# Designing a minibinder for human Hikeshi

How can a small helical protein cover an oily patch while accommodating the charges beside it? This site on human protein Hikeshi poses that problem, with hydrophobic side chains and acidic groups sharing a surface made largely of strands and loops.

The target sequence is: MFGCLVAGRLVQTAAQQVAEDKFVFDLPDYESINHVVVFMLGTIPFPEGMGGSVYFSYPDSNGMPVWQLLGFVTNGKPSAIFKISGLKSGEGSQHPFGAMNIVRTPSVAQIGISVELLDSMAQQTPVGNAAVSSVDSFTQFTQKMLDNFYNFASSFAVSQAQMTPSPSEMFIPANVVLKWYENFQRRLAQNPLFW

The binder starts as: TPYAKAMLLRWRAILYRKRGDLEKAIEKLEEALRLNPKDPYAYLSLGKIYKRKGELEKAKEAFERAIEINPDSPMAWWRLARLYEEEGDTEEALKELEEAYELAPENEEIKKELERLEK

The two are predicted to dock like this:
Amino acid sequence: MFGCLVAGRLVQTAAQQVAEDKFVFDLPDYESINHVVVFMLGTIPFPEGMGGSVYFSYPDSNGMPVWQLLGFVTNGKPSAIFKISGLKSGEGSQHPFGAMNIVRTPSVAQIGISVELLDSMAQQTPVGNAAVSSVDSFTQFTQKMLDNFYNFASSFAVSQAQMTPSPSEMFIPANVVLKWYENFQRRLAQNPLFW
Amino acid sequence: TPYAKAMLLRWRAILYRKRGDLEKAIEKLEEALRLNPKDPYAYLSLGKIYKRKGELEKAKEAFERAIEINPDSPMAWWRLARLYEEEGDTEEALKELEEAYELAPENEEIKKELERLEK
């Protein structure tokens, strides 16, 4: 469904589902993190007219969670890079995650994804410093991230005999990742703004 | 896979529910449950829809089924507590709300509701 990537860490692809329409990734040692990439895995698109609002949550000085709207992912924009280094003491945003936090530790932040109507998302305003907007820097970062993602995902390829899937788990064949990587890399080289 | 299809159906039901088409939402959730009968989030959605329709016994059954499948979900316990409160059964509402609080003690909404009912 969703993925969450921090530079220098293993990509997370198993979001914790905390409601019918809400998903969470834990970010341990969040104070060392400057940027987070949130993306759709591509196997399950949003229904037409829906998208994902992306939130960042960290504990404040009183240990209470503070949630901030980072931005959005949609079928038309299935990945986004968010800068979080400046958000660790910021003002909270209105958010839908109130009753859904199951596990908290003081050193762990969270990325929350709430599936919502596009019309409702259009009324929301992300915190002003979260988006990364440089095209040249974004293209270079994206290319390096795609290389890293491909190498990482390929290291988890398993034989059929090693698989013990649960009903809720999904798996990506390694050759699908390679095909996607090659196609994306070719398109990015032809048009850095095709995305 | 049948689980991926069930999830898409559940997403579709959320769309219908938010747009007020509760009958289509139920239809999609029932279809999703035929593909994945132990989906606690489908039952959670059904419970919310039945509550909006005023069918409170069906709402309770749905939330109880969600709890049976995933007792570690504070949302299902919280929703059930609210139903008991609306029926005037404060004692049972407190019981269910205490379970939600134990699962999510940092949730201010649950904490405030628990404190209110204990007065």
């Amino acid at each position: 469904m969703f993925g969450c990537l921090v530079a220098g860490r293993l990509v997370q692809t198993a979001a914790q589902q905390v409601a019918e329409d809400k998903f969470v990734f834990d970010l341990p040692d969040y104070e060392s993190i400057n940027h987070v990439v949130v993306f759709m895995l591509g196997t399950i698109p949003f229904p037409e007219g829906m998208g994902g609002s992306v939130y960042f949550s960290y504990p404040d000085s009183n240990g209470m969670p503070v949630w901030q709207l980072l931005g959005f992912v949609t079928n038309g924009k299935p990945s986004a890079i968010f800068k979080i280094s400046g958000l660790k003491s910021g003002e909270g945003s209105q958010h839908p995650f109130g009753a859904m936090n199951i596990v908290r530790t003081p050193s762990v932040a969270q990325i929350g994804i709430s599936v919502e109507l596009l019309d409702s998302m259009a009324q929301q305003t992300p915190v002003g410093n979260a988006a990364v907007s440089s095209v040249d820097s974004f293209t270079q970062f994206t290319q390096k991230m795609l290389d890293n993602f491909y190498n990482f995902a390929s290291s988890f390829a398993v034989s059929q005999a090693q698989m013990t899937p649960s009903p809720s788990e999904m798996f990506i064949p390694a050759n699908v990742v390679l095909k996607w990587y090659e196609n994306f890399q070719r398109r990015l080289a032809q048009n850095p703004l095709f995305w | 896979t049948p689980y991926a299809k069930a999830m898409l159906l559940r997403w579709r039901a959320i769309l219908y529910r938010k747009r007020g088409d509760l009958e289509k939402a139920i239809e999609k959730l029932e279809e999703a449950l035929r593909l994945n009968p132990k989906d606690p989030y489908a039952y959670l959605s059904l419970g919310k829809i039945y509550k909006r329709k005023g069918e409170l016994e069906k709402a309770k059954e749905a939330f109880e089924r969600a709890i049976e499948i995933n007792p570690d979900s504070p949302m299902a316990w919280w929703r059930l507590a609210r139903l008991y409160e609306e029926e005037g059964d404060t004692e049972e509402a407190l019981k269910e709300l205490e379970e939600a609080y134990e699962l999510a003690p940092e949730n201010e909404e649950i904490k405030k509701e628990l404190e209110r009912l204990e007065k």

All structures and outcomes here are computed predictions, with no binding measured. Each variant is compared with the parent sequence, meaning the best design so far.

## 1. Y3W, W11V, L15W, A104E and E106Y

The starting binder has no reliable placement on Hikeshi, so what do Y3W, W11V and L15W in helix 1 achieve alongside the loop changes A104E and E106Y? The variant is equally poor by the score. It too lacks a dependable pose, leaving no contacts to interpret, and the starting sequence stays.

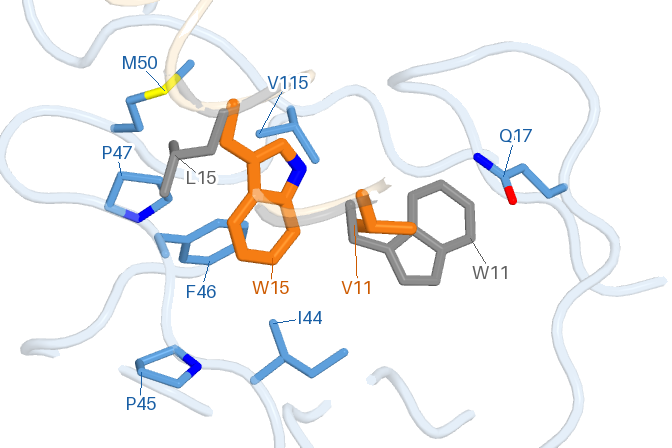
W11V and L15W near target I44, F46, P47 and M50, with the old binder overlaid on the new pose, old side chains gray, new ones orange and target residues blue. Each close-up shows one of several predicted models, with close polar atoms joined by dashes; a bond that most other predictions lack is treated as absent in the text.

## 2. K51R, P74Y, M75L, W78Y and A104S

What happens with K51R in helix 3, P74Y, M75L and W78Y in helix 5, and A104S in a loop? This set is far superior by the score and becomes the parent sequence.

The binder now adopts a defined pose. Its Y74 lies against target A99, M100 and N101 and hydrogen bonds to their backbone, while its S104 hydrogen bonds to target N101. Binder L75 makes a nonpolar contact with target A19, binder Y78 grazes target A99, and binder R51 has no lasting partner. This variant alone cannot show which changes matter.

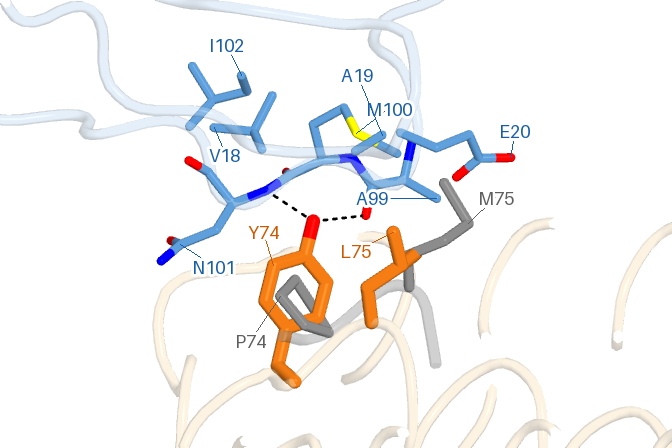
P74Y and M75L with target A19, A99, M100 and N101.

## 3. I14L and L75Y

Does it matter if I14L reshapes a helix 1 side chain while L75Y adds an aromatic ring? The score hardly moves, and neither is kept. Binder residue 14 trades target E20 for V115 while retaining D21 and M50. The new tyrosine rests on target A19 as leucine does, suggesting room for either.

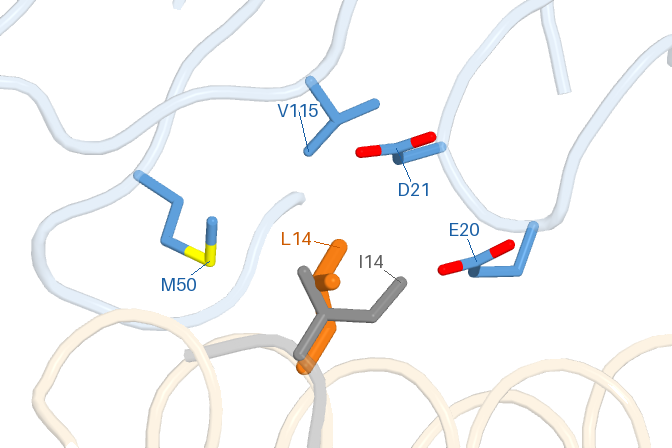
I14L among target E20, D21, M50 and V115.

## 4. Y74P and S104A

What follows when Y74P and S104A restore two starting residues? The pair is computed to be about neutral, so the parent sequence stands. Both positions lose their hydrogen bonds to the target, although the proline still touches target N101. Those bonds may contribute little, or new contacts may compensate, including a hydrogen bond from binder N107 to the backbone of target G98.

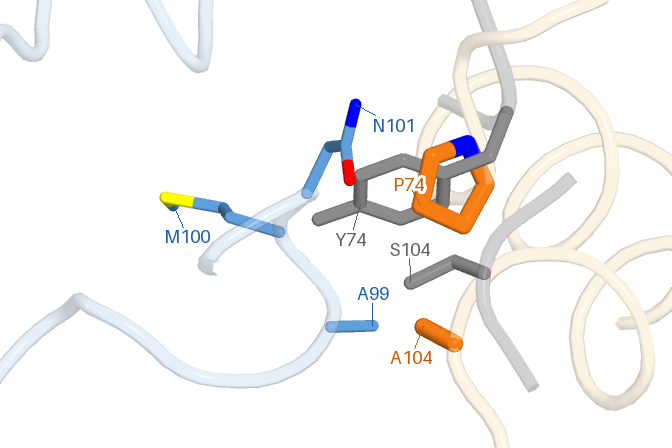
Y74P and S104A beside target A99, M100 and N101.

## 5. R51K, Y74P and S104A

And if R51K joins Y74P and S104A? The variant is about level by the score and is not adopted. The same hydrogen bonds disappear, and binder residue 51 has no steady contact in either form. Only M75L and W78Y now distinguish this variant from the start, so that pair appears sufficient for the earlier large gain.

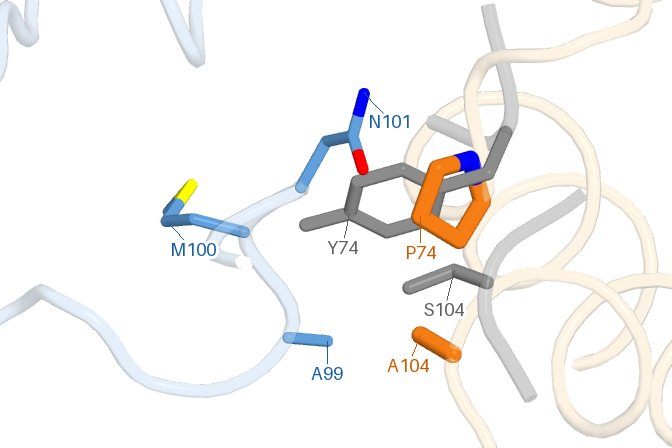
Y74P and S104A, with target A99, M100 and N101 drawn.

## 6. R10M, R51K and Y74P

How do R51K and Y74P fare with R10M in helix 1? The combination is computed to be favorable, and all three are carried forward.

Binder residue 10 only brushes target Q17 and E20, before and after. Elsewhere, binder Y41 gains contact with target V18 and binder N107 bonds to the backbone of target G98, while salt bridges to target D21 and R104 vanish. R10M is a plausible contributor, but this variant also differs from the previous one by retaining binder S104.

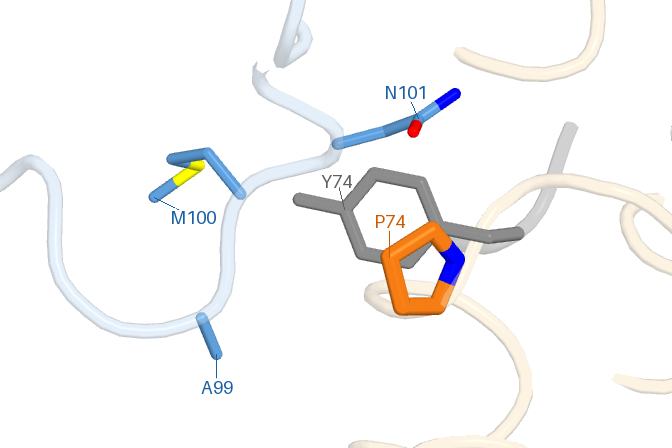
Y74P next to target A99, M100 and N101.

## 7. K5R

Does K5R, exchanging one positive side chain for another in helix 1, make a difference? It is computed to be essentially neutral and is left out. Neither side chain consistently reaches the target.

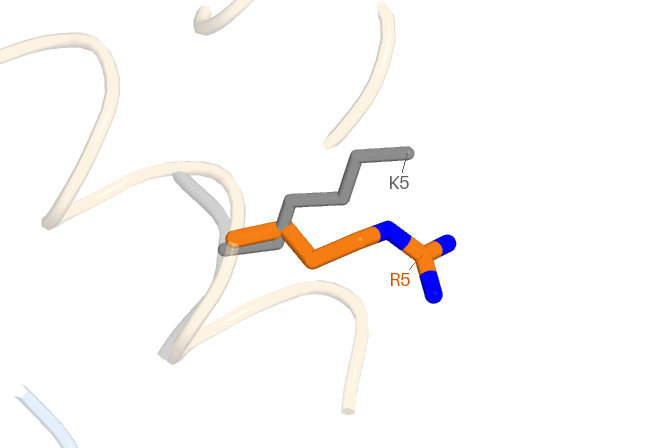
K5R, with no target residue near enough to draw.

## 8. A4V, S45N and E108W

What comes of enlarging three side chains through A4V, S45N and E108W? The result is inferior by the score and is discarded. In helix 1, valine only skims target T43 and I44, whereas alanine sits against I44. The asparagine in helix 3 presses closer to target E20, and the tryptophan in helix 7 covers target P65 as well as M64. Meanwhile, helix 1 loses contacts with target P47, M50 and V115, so added bulk may disturb its fit.

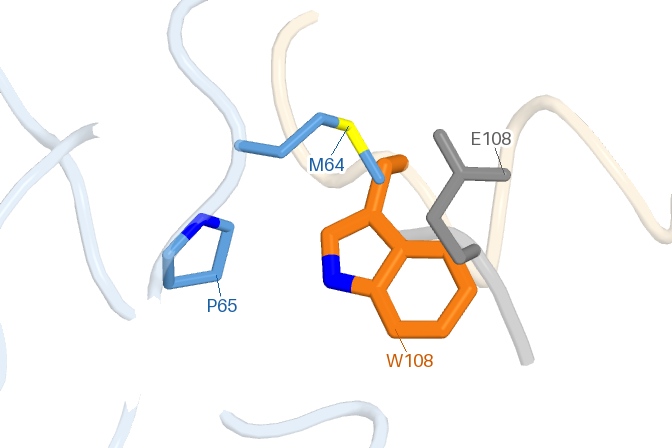
E108W with target M64 and P65.

## 9. L8M and S104A

What is the effect of pairing L8M in helix 1 with S104A? This variant is slightly superior by the score and becomes the parent sequence. Binder residue 8 shifts from target I44 to P45, and binder residue 104 gives up a faint contact with target M100. Flexible methionine may suit the nonpolar loop, though neither change is tested alone.

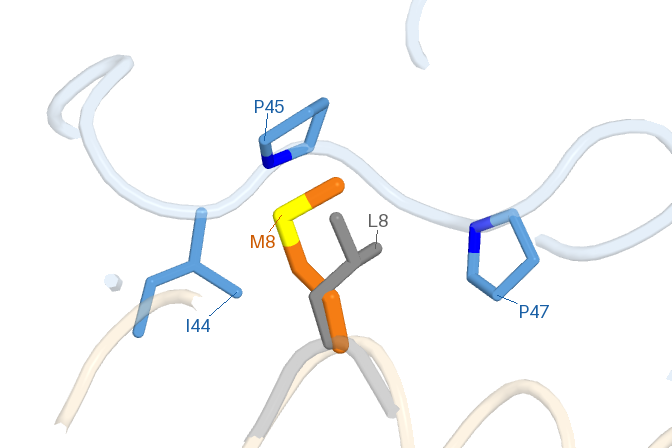
L8M beside target I44, P45 and P47.

## 10. A4V, K5R and S45N

How do A4V and S45N behave alongside K5R? Together they are computed to be unfavorable, and none is retained. The changed positions keep much the same contacts, which leaves the result largely unexplained, although binder I14 again loses target M50.

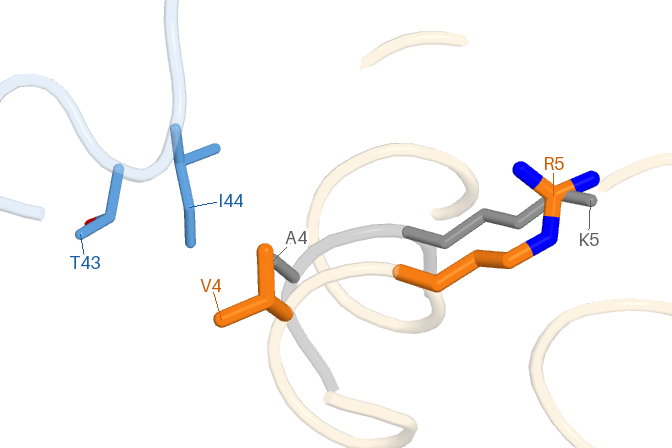
A4V and K5R, with target T43 and I44 drawn.

## 11. A4V, Y84L and E98K

What if A4V comes with Y84L in helix 5 and E98K in helix 6? The score is about unchanged, and the parent sequence remains. Binder positions 84 and 98 make no steady target contact, and the valine grazes target T43 and I44. Binder I14 loses target M50 here too, so that loss alone seems insufficient to explain the earlier setbacks.

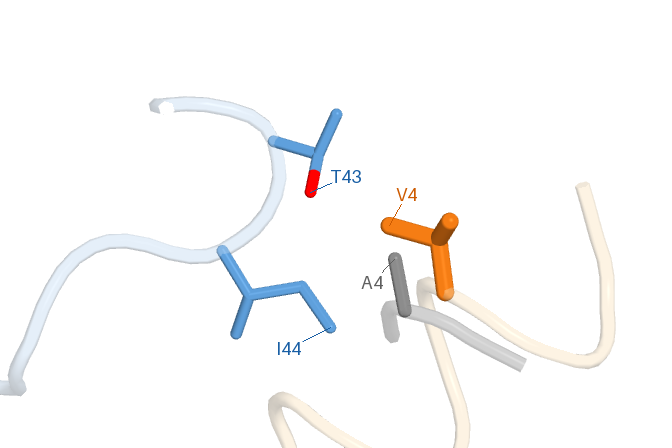
A4V near target T43 and I44.

## 12. S45N and A104D

Where does S45N lead when combined with A104D? By the score, the pair is inferior and is dropped. The aspartate reaches target N101, but binder residue 45 loses its light touch on target E20, and binder L75 leaves target A19 and M100. Every variant containing S45N has fared worse, which casts suspicion on it without isolating it.

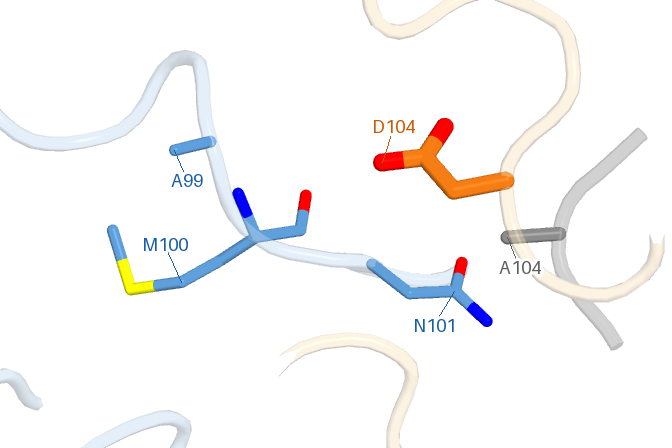
A104D beside target A99, M100 and N101.

## 13. K5R, R65K and A104D

What does A104D do with K5R and the helix 4 change R65K? The set is computed to be roughly neutral and is not kept. None of these positions holds a steady target contact, before or after. Aspartate seems tolerable here, pointing further toward S45N in the previous variant.

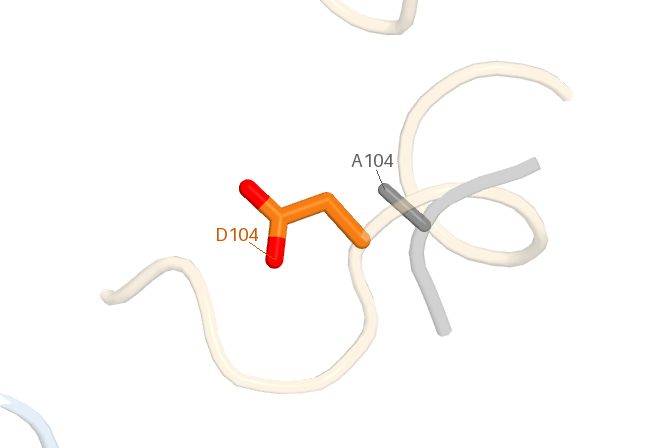
A104D, with no target residue close enough to show.

## 14. K18V and L75K

What happens when K18V removes a charge from helix 1 and L75K adds one to helix 5? The variant is far inferior by the score and is rejected. In the parent sequence, binder K18 lies against target L117, and binder L75 against target A19 and M100; now no reliable pose remains. Placing a charge in a nonpolar contact is a likely cause, but K18V may share the blame.

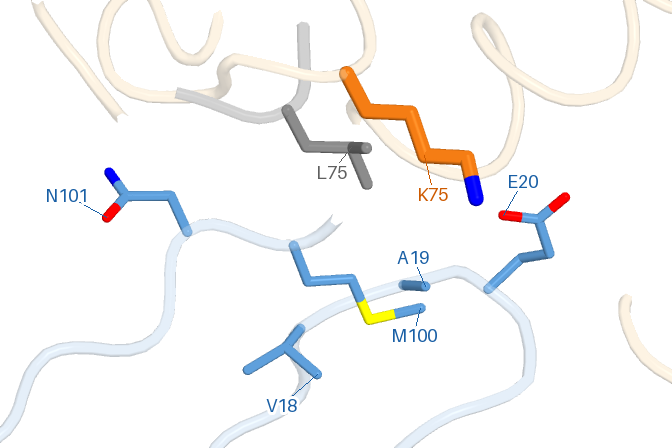
L75K with target V18, A19, E20, M100 and N101.

## What the predictions favor

The best design is variant 9, carrying L8M, R10M, M75L and W78Y. It is far superior to the start by the score, with a moderately confident predicted interface.

Its sequence is: TPYAKAMMLMWRAILYRKRGDLEKAIEKLEEALRLNPKDPYAYLSLGKIYKRKGELEKAKEAFERAIEINPDSPLAWYRLARLYEEEGDTEEALKELEEAYELAPENEEIKKELERLEK

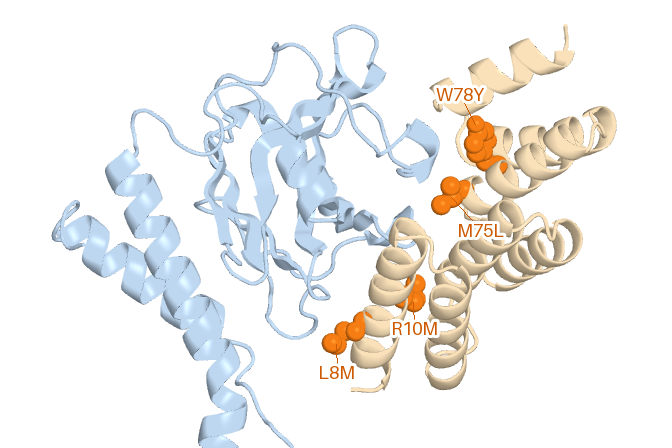
The final complex, with the target pale blue, the binder pale orange and side chains that differ from the start as orange spheres.

The predictions favor a largely hydrophobic face on helix 1. Binder W11 spreads its large ring across target M1, F2, F23, I44, F46, P47 and V115, flanked by the binder's small A4 and nonpolar M7, M8, I14 and L15. Binder Y41 lies along target Q17 to E20 and bonds to the Q17 backbone, while the binder's positive K48 and R79 pair with target E20. At the margins, binder K18, N107 and E108 meet target L117, A99 and M64, respectively. These roles come from modelled contacts rather than individual tests.

In helix 5, the predictions favor binder L75 together with Y78, with tyrosine apparently tolerated at 75. Hydrogen bonds from binder positions 74 and 104 appear dispensable. The predictions argue against combining L75K with K18V and, more tentatively, against asparagine at binder position 45.